Tuning a Minibinder for an Acidic Surface of TsaE

A lone arginine stands among the aspartates, glutamates and tyrosines that dominate one surface of TsaE, a tRNA threonylcarbamoyladenosine biosynthesis protein from Selenomonadaceae. This surface is the target of a minibinder with 67 residues and two helices. Every structure and binding effect described here, however reasonable it looks, is computed rather than measured.

Target sequence: MFKIITNSPEQTSLLGEKIAKLIKDNLVICLEGDLGAGKTLFTQGFCQALNVKETVTSPTFNLMNVYEGDKRIYHFDLYRLENENDLYEIGFYEYTDVEDEIALIEWPDRFIDCMPDDYLHLKIERTSIDSQREITVILHGEKYKNLYEEMKKTCQF

Starting binder: SLADLPPEERRRELNRIRFPATRERLAQFYVMYQQARRAGASEAEVQRLADEVDRFSRRLARAGAKL

The two are predicted to dock like this:
Amino acid sequence: MFKIITNSPEQTSLLGEKIAKLIKDNLVICLEGDLGAGKTLFTQGFCQALNVKETVTSPTFNLMNVYEGDKRIYHFDLYRLENENDLYEIGFYEYTDVEDEIALIEWPDRFIDCMPDDYLHLKIERTSIDSQREITVILHGEKYKNLYEEMKKTCQF
Amino acid sequence: SLADLPPEERRRELNRIRFPATRERLAQFYVMYQQARRAGASEAEVQRLADEVDRFSRRLARAGAKL
């Protein structure tokens, strides 16, 4: 794993843009972070870089949004789910089997054991500096290794 | 749980979940597509549903190949 420091909301949004521009074919990406940590800022920058024109908001109540941009994006929010059967019912397993799409998953915490074999996991945490975030990047599986290594080189501030 | 399985066994178990879930989703989109056609829905809506049927047909083939 490695860490990225952002020093402003703008840099957190720019991190989303930088990662999105590195995607080749597809991605499964998880965003872990508490309320107000910056998941929405990250996601908005990410989607903007992929030319998404729809309003990007967390699908906390409808559980999944679909955006059309340079790639199709399945945006999940798992916060309100209670059990693994709920994952099955919302299409989590079929929608995260990506080919030319992106799955972006907020609040993965309680369902980490249900993730596909290959994904990137970002943990967004506050520090003692109010405008600062520490983002821990964790690679799962080998499929996204080249993206992960490119992020190490290019996503520092 | 999936977390306790060896990597190869975990992969197979995920695909054992994916295949029927994908088949069920494909069937749902196909019904929606046929209902939209019968109801005279817009060409754009019919095409959107046809595209979903096509995507899930490809997913089903992919999940089946990994079983």

Helix 1 of the binder lays L14, I17, R18 and A21 across the target's Y88 and Y93, while its R25 pairs with target E94. Helix 2 rests F56 on target E94 and Y95 and turns R55, R58, R59 and R62 toward an acidic target loop containing D97, E99, D100 and E101. The target's lone arginine, R72, pairs with binder E52. Each candidate is made from, and compared with, the working design, meaning the best design so far.

1. Changing R to F at position 18 and A to L at position 63 is predicted to diminish binding greatly. Binder R18 lies against target Y93 and D97, and A63 just grazes D97. The candidate cannot be placed reliably, so its contacts are unknown. Two larger hydrophobic groups may be poor neighbours for an aspartate, but their effects cannot be separated.

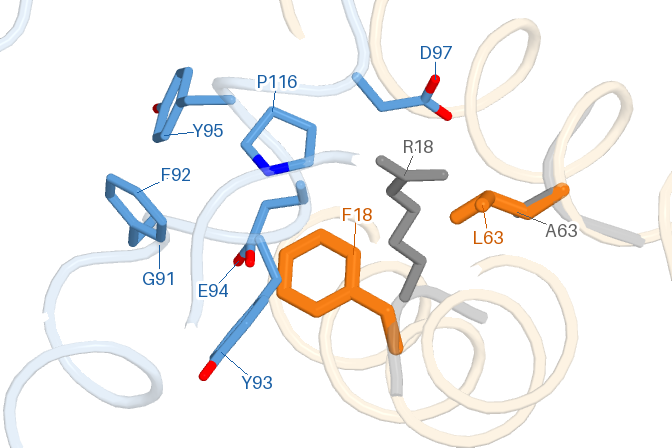
R to F at position 18 and A to L at position 63 are overlaid on the earlier pose, with old side chains gray, new ones orange, and target residues including Y93 and D97 blue. Dashes in these pictures mark polar contacts in a single prediction; a bond that most other predictions lack is treated as absent in the text.

2. With R to Q at position 58, computed binding goes down sharply. The arginine on helix 2 forms a salt bridge with target E99, whereas the mutant has no dependable binding geometry. Glutamine can donate hydrogen bonds but is neutral, which suggests that the charge matters here.

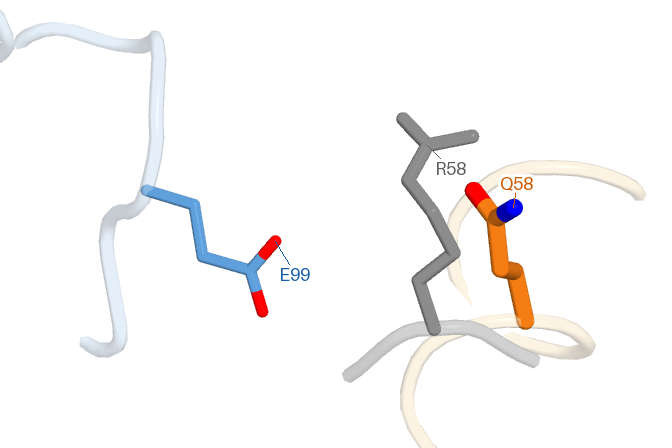
R to Q at position 58 is shown beside target E99.

3. A mutation of R to Q at position 55 gives a much poorer predicted binder. Binder R55 bridges to target D100 and E101, although it also lies close to the like charge of target R72. The mutant's placement is uncertain. The attraction to two carboxylates probably outweighs any repulsion that glutamine would relieve.

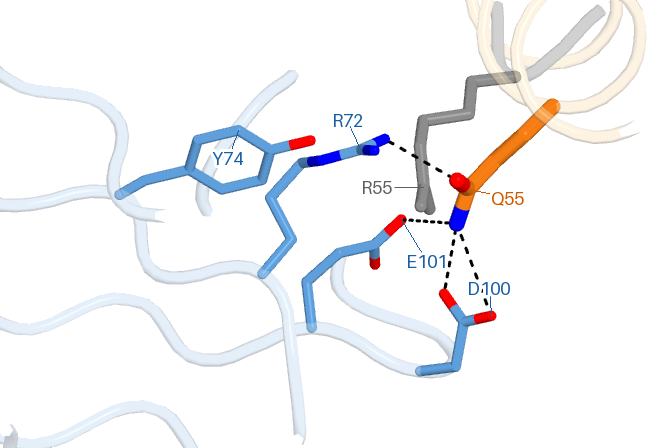
R to Q at position 55 appears with target R72, Y74, D100 and E101.

4. Changing R to K at position 59 is predicted to boost binding greatly. Lysine keeps the arginine's salt bridge to target E101 and its hydrogen bond to the E94 backbone, and adds one to the D97 backbone. Its compact charged tip may fit among these oxygens better than a broad guanidinium group does. Nearby, binder R55 settles against E101, and binder R58 gains a bridge to D100. This candidate becomes the working design.

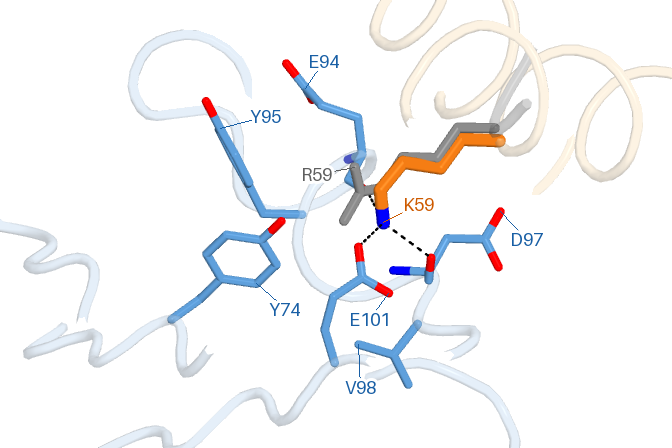
R to K at position 59 is shown among target residues including E94, D97 and E101.

5. When R to Q at position 58 is tried again, now alongside K59, predicted binding is greatly reduced. The arginine bridges to both E99 and D100 of the target in this background, while glutamine holds no lasting contact. Position 58 appears to need its charge whichever basic residue sits next to it.

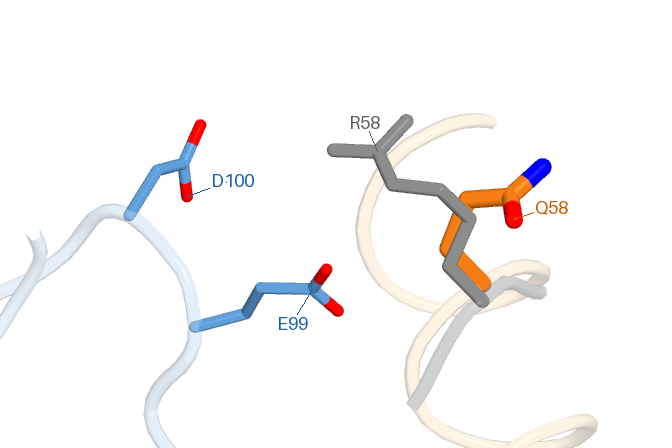
R to Q at position 58 is shown with target E99 and D100.

6. Combining A to G at position 21 with E to L at position 52 produces a far poorer predicted binder. Before the change, A21 touches target Y88 and hydrogen-bonds to it through the backbone, while E52 pairs with target R72. Afterward the binder sits differently, with the G21 backbone bonded to target D117 and L52 against Y88 and E94. A more flexible helix or the missing salt bridge could each contribute.

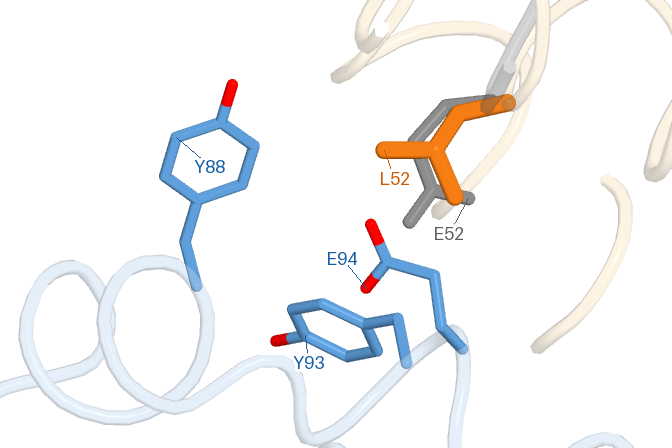
E to L at position 52 appears near target Y88, Y93 and E94, with the old binder overlaid on the new pose.

7. With R to N at position 10 and E to Y at position 52, computed binding goes down steeply. Salt bridges to target D113 and R72 both disappear. The binder again adopts another orientation, in which N10 has no stable partner and Y52 lies on target Y88 and E94. Both replacements of E52 so far accompany a new pose, hinting that its charge helps align the binder, though neither is tested alone.

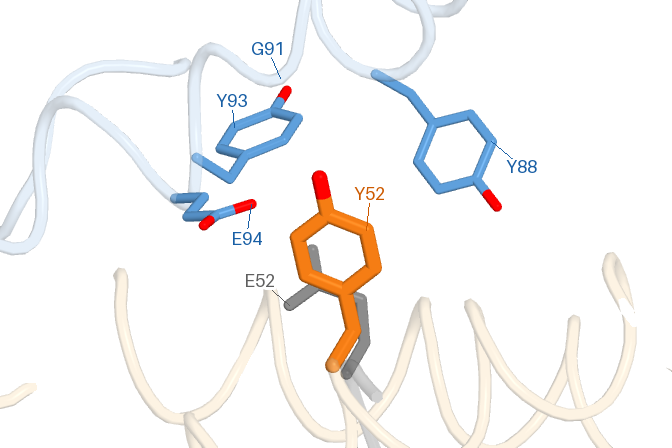
E to Y at position 52 appears near target Y88, G91, Y93 and E94, with the old binder overlaid on the new pose.

8. After a mutation of E to P at position 43, predicted binding is essentially unchanged. Neither residue makes sustained contact with the target, which may explain why proline, usually disruptive in a helix, is tolerated in this part of helix 2. The bridge from binder R58 to target D100 is lost without evident cost. The mutation is not kept.

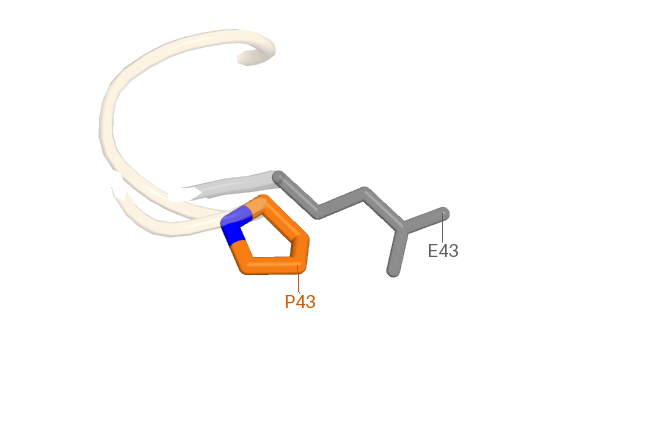
E to P at position 43 is shown with no target residue near enough to draw.

9. Changing A to N at position 21 is predicted to diminish binding severely. Alanine sits against target Y88, but asparagine finds no steady partner. The binder shifts, separating its I17 from target Y93 and its F56 from target E94. A larger, polar side chain seems to fit poorly where helix 1 approaches the tyrosine.

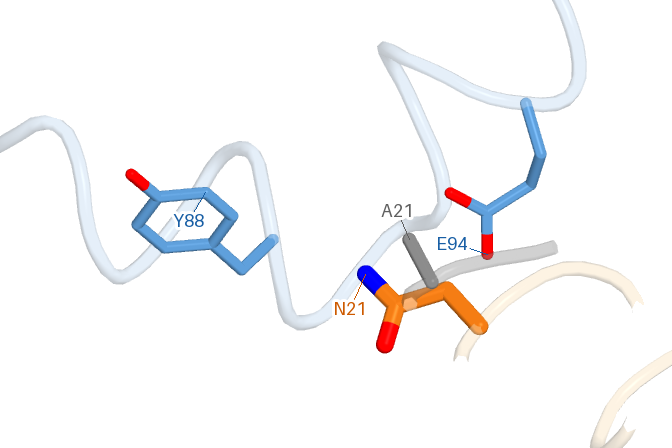
A to N at position 21 is shown with target Y88 and E94.

10. With R to K at position 10 and P to V at position 20, predicted binding is improved. Lysine retains the salt bridge to target D113 without the arginine's close packing, and valine, like proline, only brushes target Y88. Binder R58 loses its bridge to target D100. These contacts do not explain the gain. Removing a proline may steady helix 1, but that mutation is not isolated. Both mutations enter the working design.

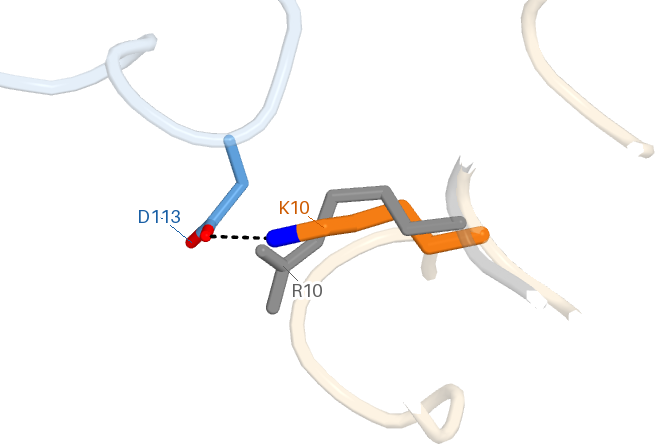
R to K at position 10 is shown beside target D113.

11. The candidate with L to Y at position 2 and R to A at position 25 is a poorer predicted binder. In the binder's opening loop, L2 contacts target E84 and C114; tyrosine stays against E84 and hydrogen-bonds to the target's D113 backbone. Alanine still touches target E94 but lacks the arginine's salt bridge to it and its contact with Y95. The losses may outweigh the gains, which include a bond from binder R18 to the backbone of target Y93.

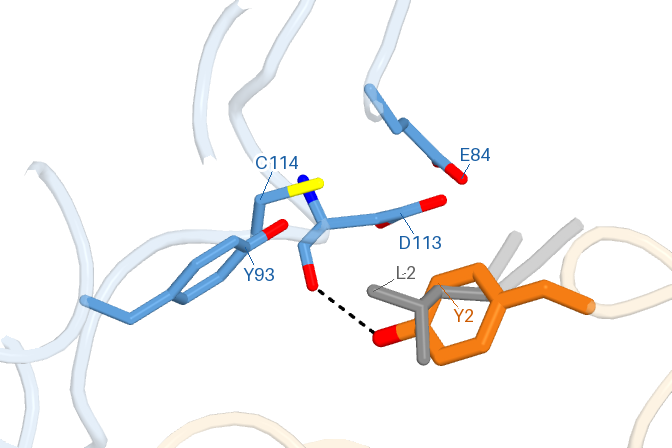
L to Y at position 2 appears with target E84, Y93, D113 and C114.

12. On changing R to S at position 55, computed binding goes down markedly. The arginine's bridges to target D100 and E101 are beyond a short, neutral serine, and no trustworthy pose emerges. Together with the earlier glutamine, this points to a need for a long, positive side chain here.

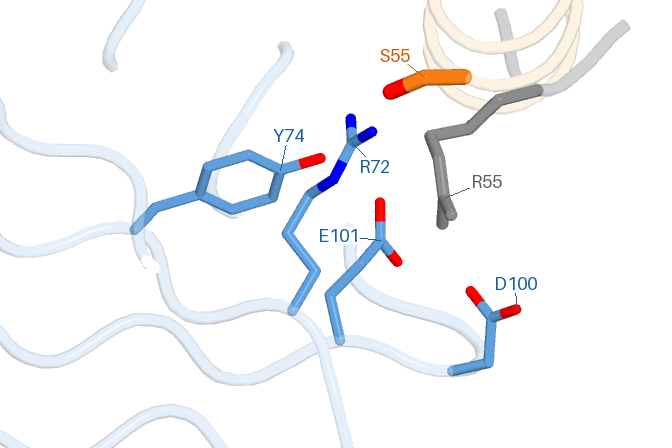
R to S at position 55 is overlaid on the earlier pose beside target R72, Y74, D100 and E101.

13. A mutation of R to K at position 11 leaves predicted binding about the same. The arginine forms a salt bridge with target D117, whereas lysine scarcely reaches it. This particular bridge seems to contribute little, at least while a positive charge remains nearby. The working design keeps R11.

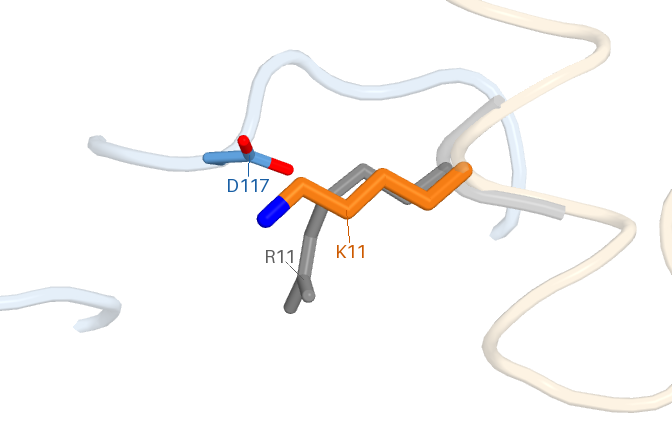
R to K at position 11 is shown beside target D117.

14. Pairing A to F at position 21 with R to K at position 25 is predicted to diminish binding strongly. Phenylalanine still meets target Y88, and lysine still touches E94, but the salt bridge to E94 and the contact with target Y95 are gone. Binder L2 and L14 also lose their packing against target E84 and C114, respectively. Extra bulk at position 21, shorter reach at position 25, or both may be responsible.

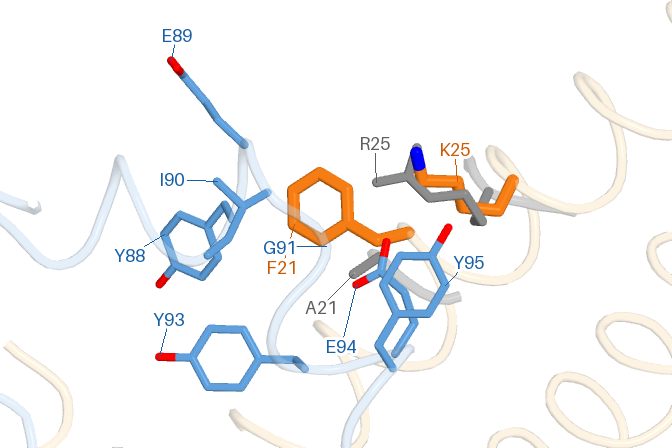
A to F at position 21 and R to K at position 25 appear with target residues including Y88, E94 and Y95.

15. With K to E at position 10 and F to K at position 56, predicted binding is greatly reduced. Glutamate puts a negative charge beside target D113, where there was a salt bridge. Lysine at position 56 gains a bridge to target E94 but gives up the phenylalanine's contact with Y95. Helix 1 contacts also rearrange, with L14 leaving target Y93. Repulsion and lost aromatic packing are both plausible causes.

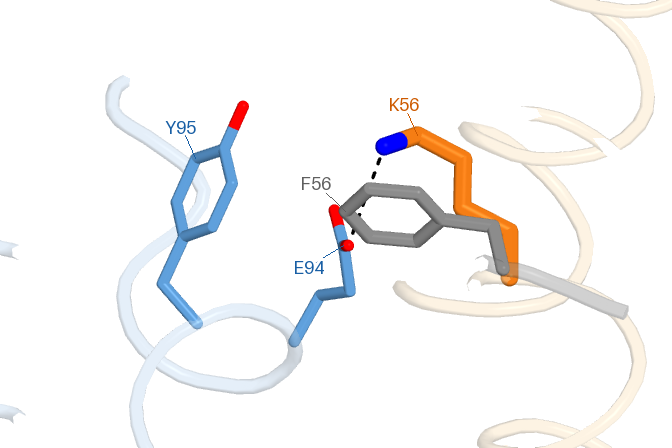
F to K at position 56 is shown with target E94 and Y95.

16. Computed binding goes down with I to W at position 17 and R to N at position 58. Isoleucine touches target Y88 and Y93; tryptophan keeps Y93 but exchanges Y88 for E84 and N85. Asparagine only grazes target E99, the arginine's former partner, and binder K59 loses its bond to the target's E94 backbone. The decline fits the earlier losses of charge at position 58, leaving the tryptophan's own effect unresolved.

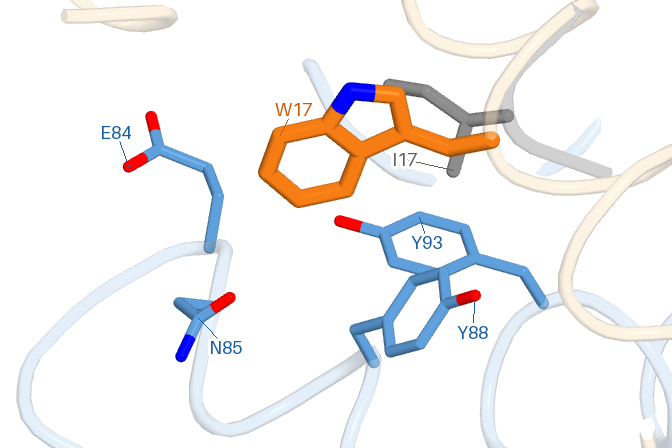
I to W at position 17 appears with target E84, N85, Y88 and Y93.

17. Changing R to I at position 25 and K to R at position 59 yields a much poorer predicted binder. The pose changes, and isoleucine lies against target V66, R72, Y74 and Y95, with no bridge to E94. Arginine at position 59 keeps the bond to the E94 backbone but lacks the lysine's links to target D97 and E101. This agrees with the earlier preference for lysine, although losing R25 may also matter.

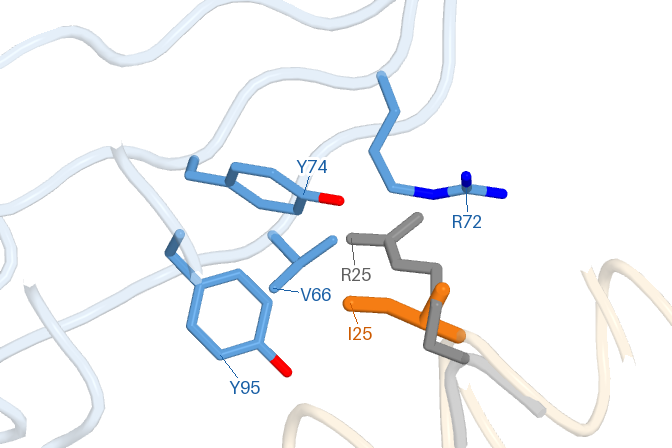
R to I at position 25 appears near target V66, R72, Y74 and Y95, with the old binder overlaid on the new pose.

18. A single mutation, K to V at position 59, is predicted to diminish binding greatly. Valine merely rests against target D97, replacing the lysine's backbone hydrogen bonds to E94 and D97 and its salt bridge to E101. Binder R11, I17 and R18 lose contacts too. A short hydrocarbon side chain apparently cannot satisfy this cluster of oxygen atoms.

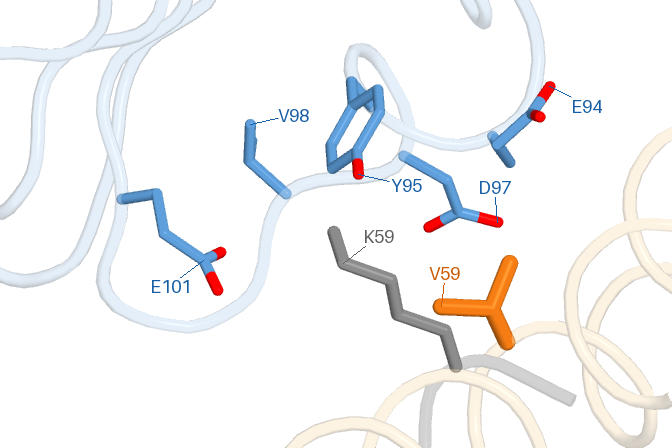
K to V at position 59 is shown among target residues including E94, D97 and E101.

19. With K to R at position 10 and E to D at position 52, predicted binding is practically unchanged. Arginine preserves the bridge to target D113 and adds packing, while aspartate preserves the bridge to target R72. Binder R58 regains its bridge to target D100. Charge seems to matter more than length at the two mutated positions, unless opposing effects cancel. Neither mutation is kept.

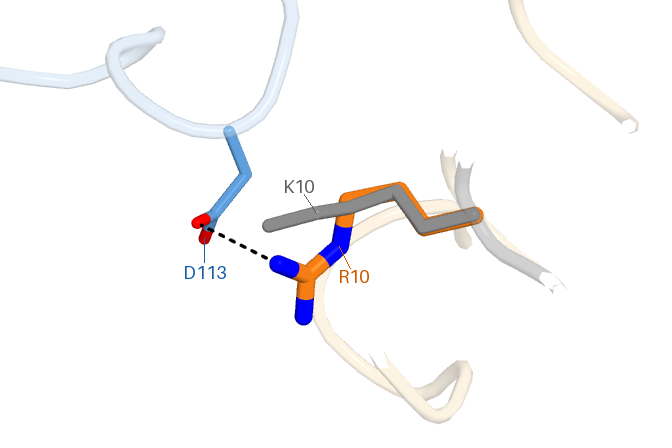
K to R at position 10 is shown beside target D113.

The best design overall is candidate 10, which carries R to K at position 10, P to V at position 20 and R to K at position 59. It is a far better predicted binder than the starting design, and its interface is modelled with confidence.

Final binder: SLADLPPEEKRRELNRIRFVATRERLAQFYVMYQQARRAGASEAEVQRLADEVDRFSRKLARAGAKL

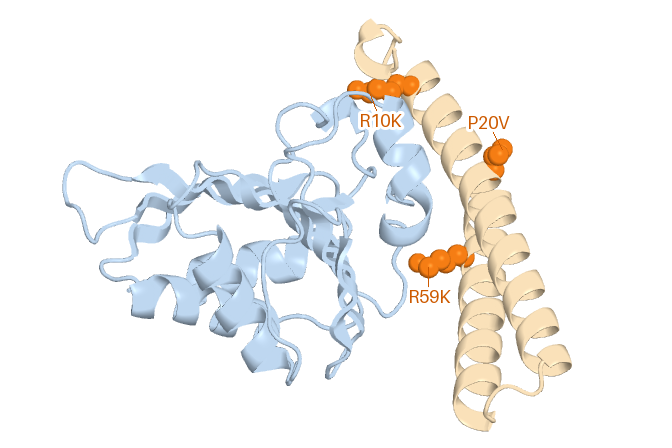
The final complex is shown with the target pale blue, the binder pale orange, and the side chains that differ from the start as orange spheres.

Against this target, the predictions favor a helix that presents long, positive side chains to the acidic loop. Binder R55 pairs with target D100 and E101, and binder R58 with E99. At position 59, lysine is preferred to arginine or valine, probably because it reaches E101 and the backbones of both E94 and D97. Binder R62 also engages the loop, though it is never varied.

Beside the loop, the predictions favor close packing on the target's tyrosines: a small alanine at binder position 21 against Y88, hydrophobic L14 and I17 against Y93, and R25 and aromatic F56 against E94 and Y95. They also favor a positive residue at position 10 for target D113 and a negative one at position 52 for target R72, while valine may suit position 20 better than proline. Apart from A21, these preferences rest on paired mutations or modelled contacts alone and are less certain. The changes most clearly disfavored are neutral residues at positions 55, 58 and 59 and the replacement of alanine at position 21.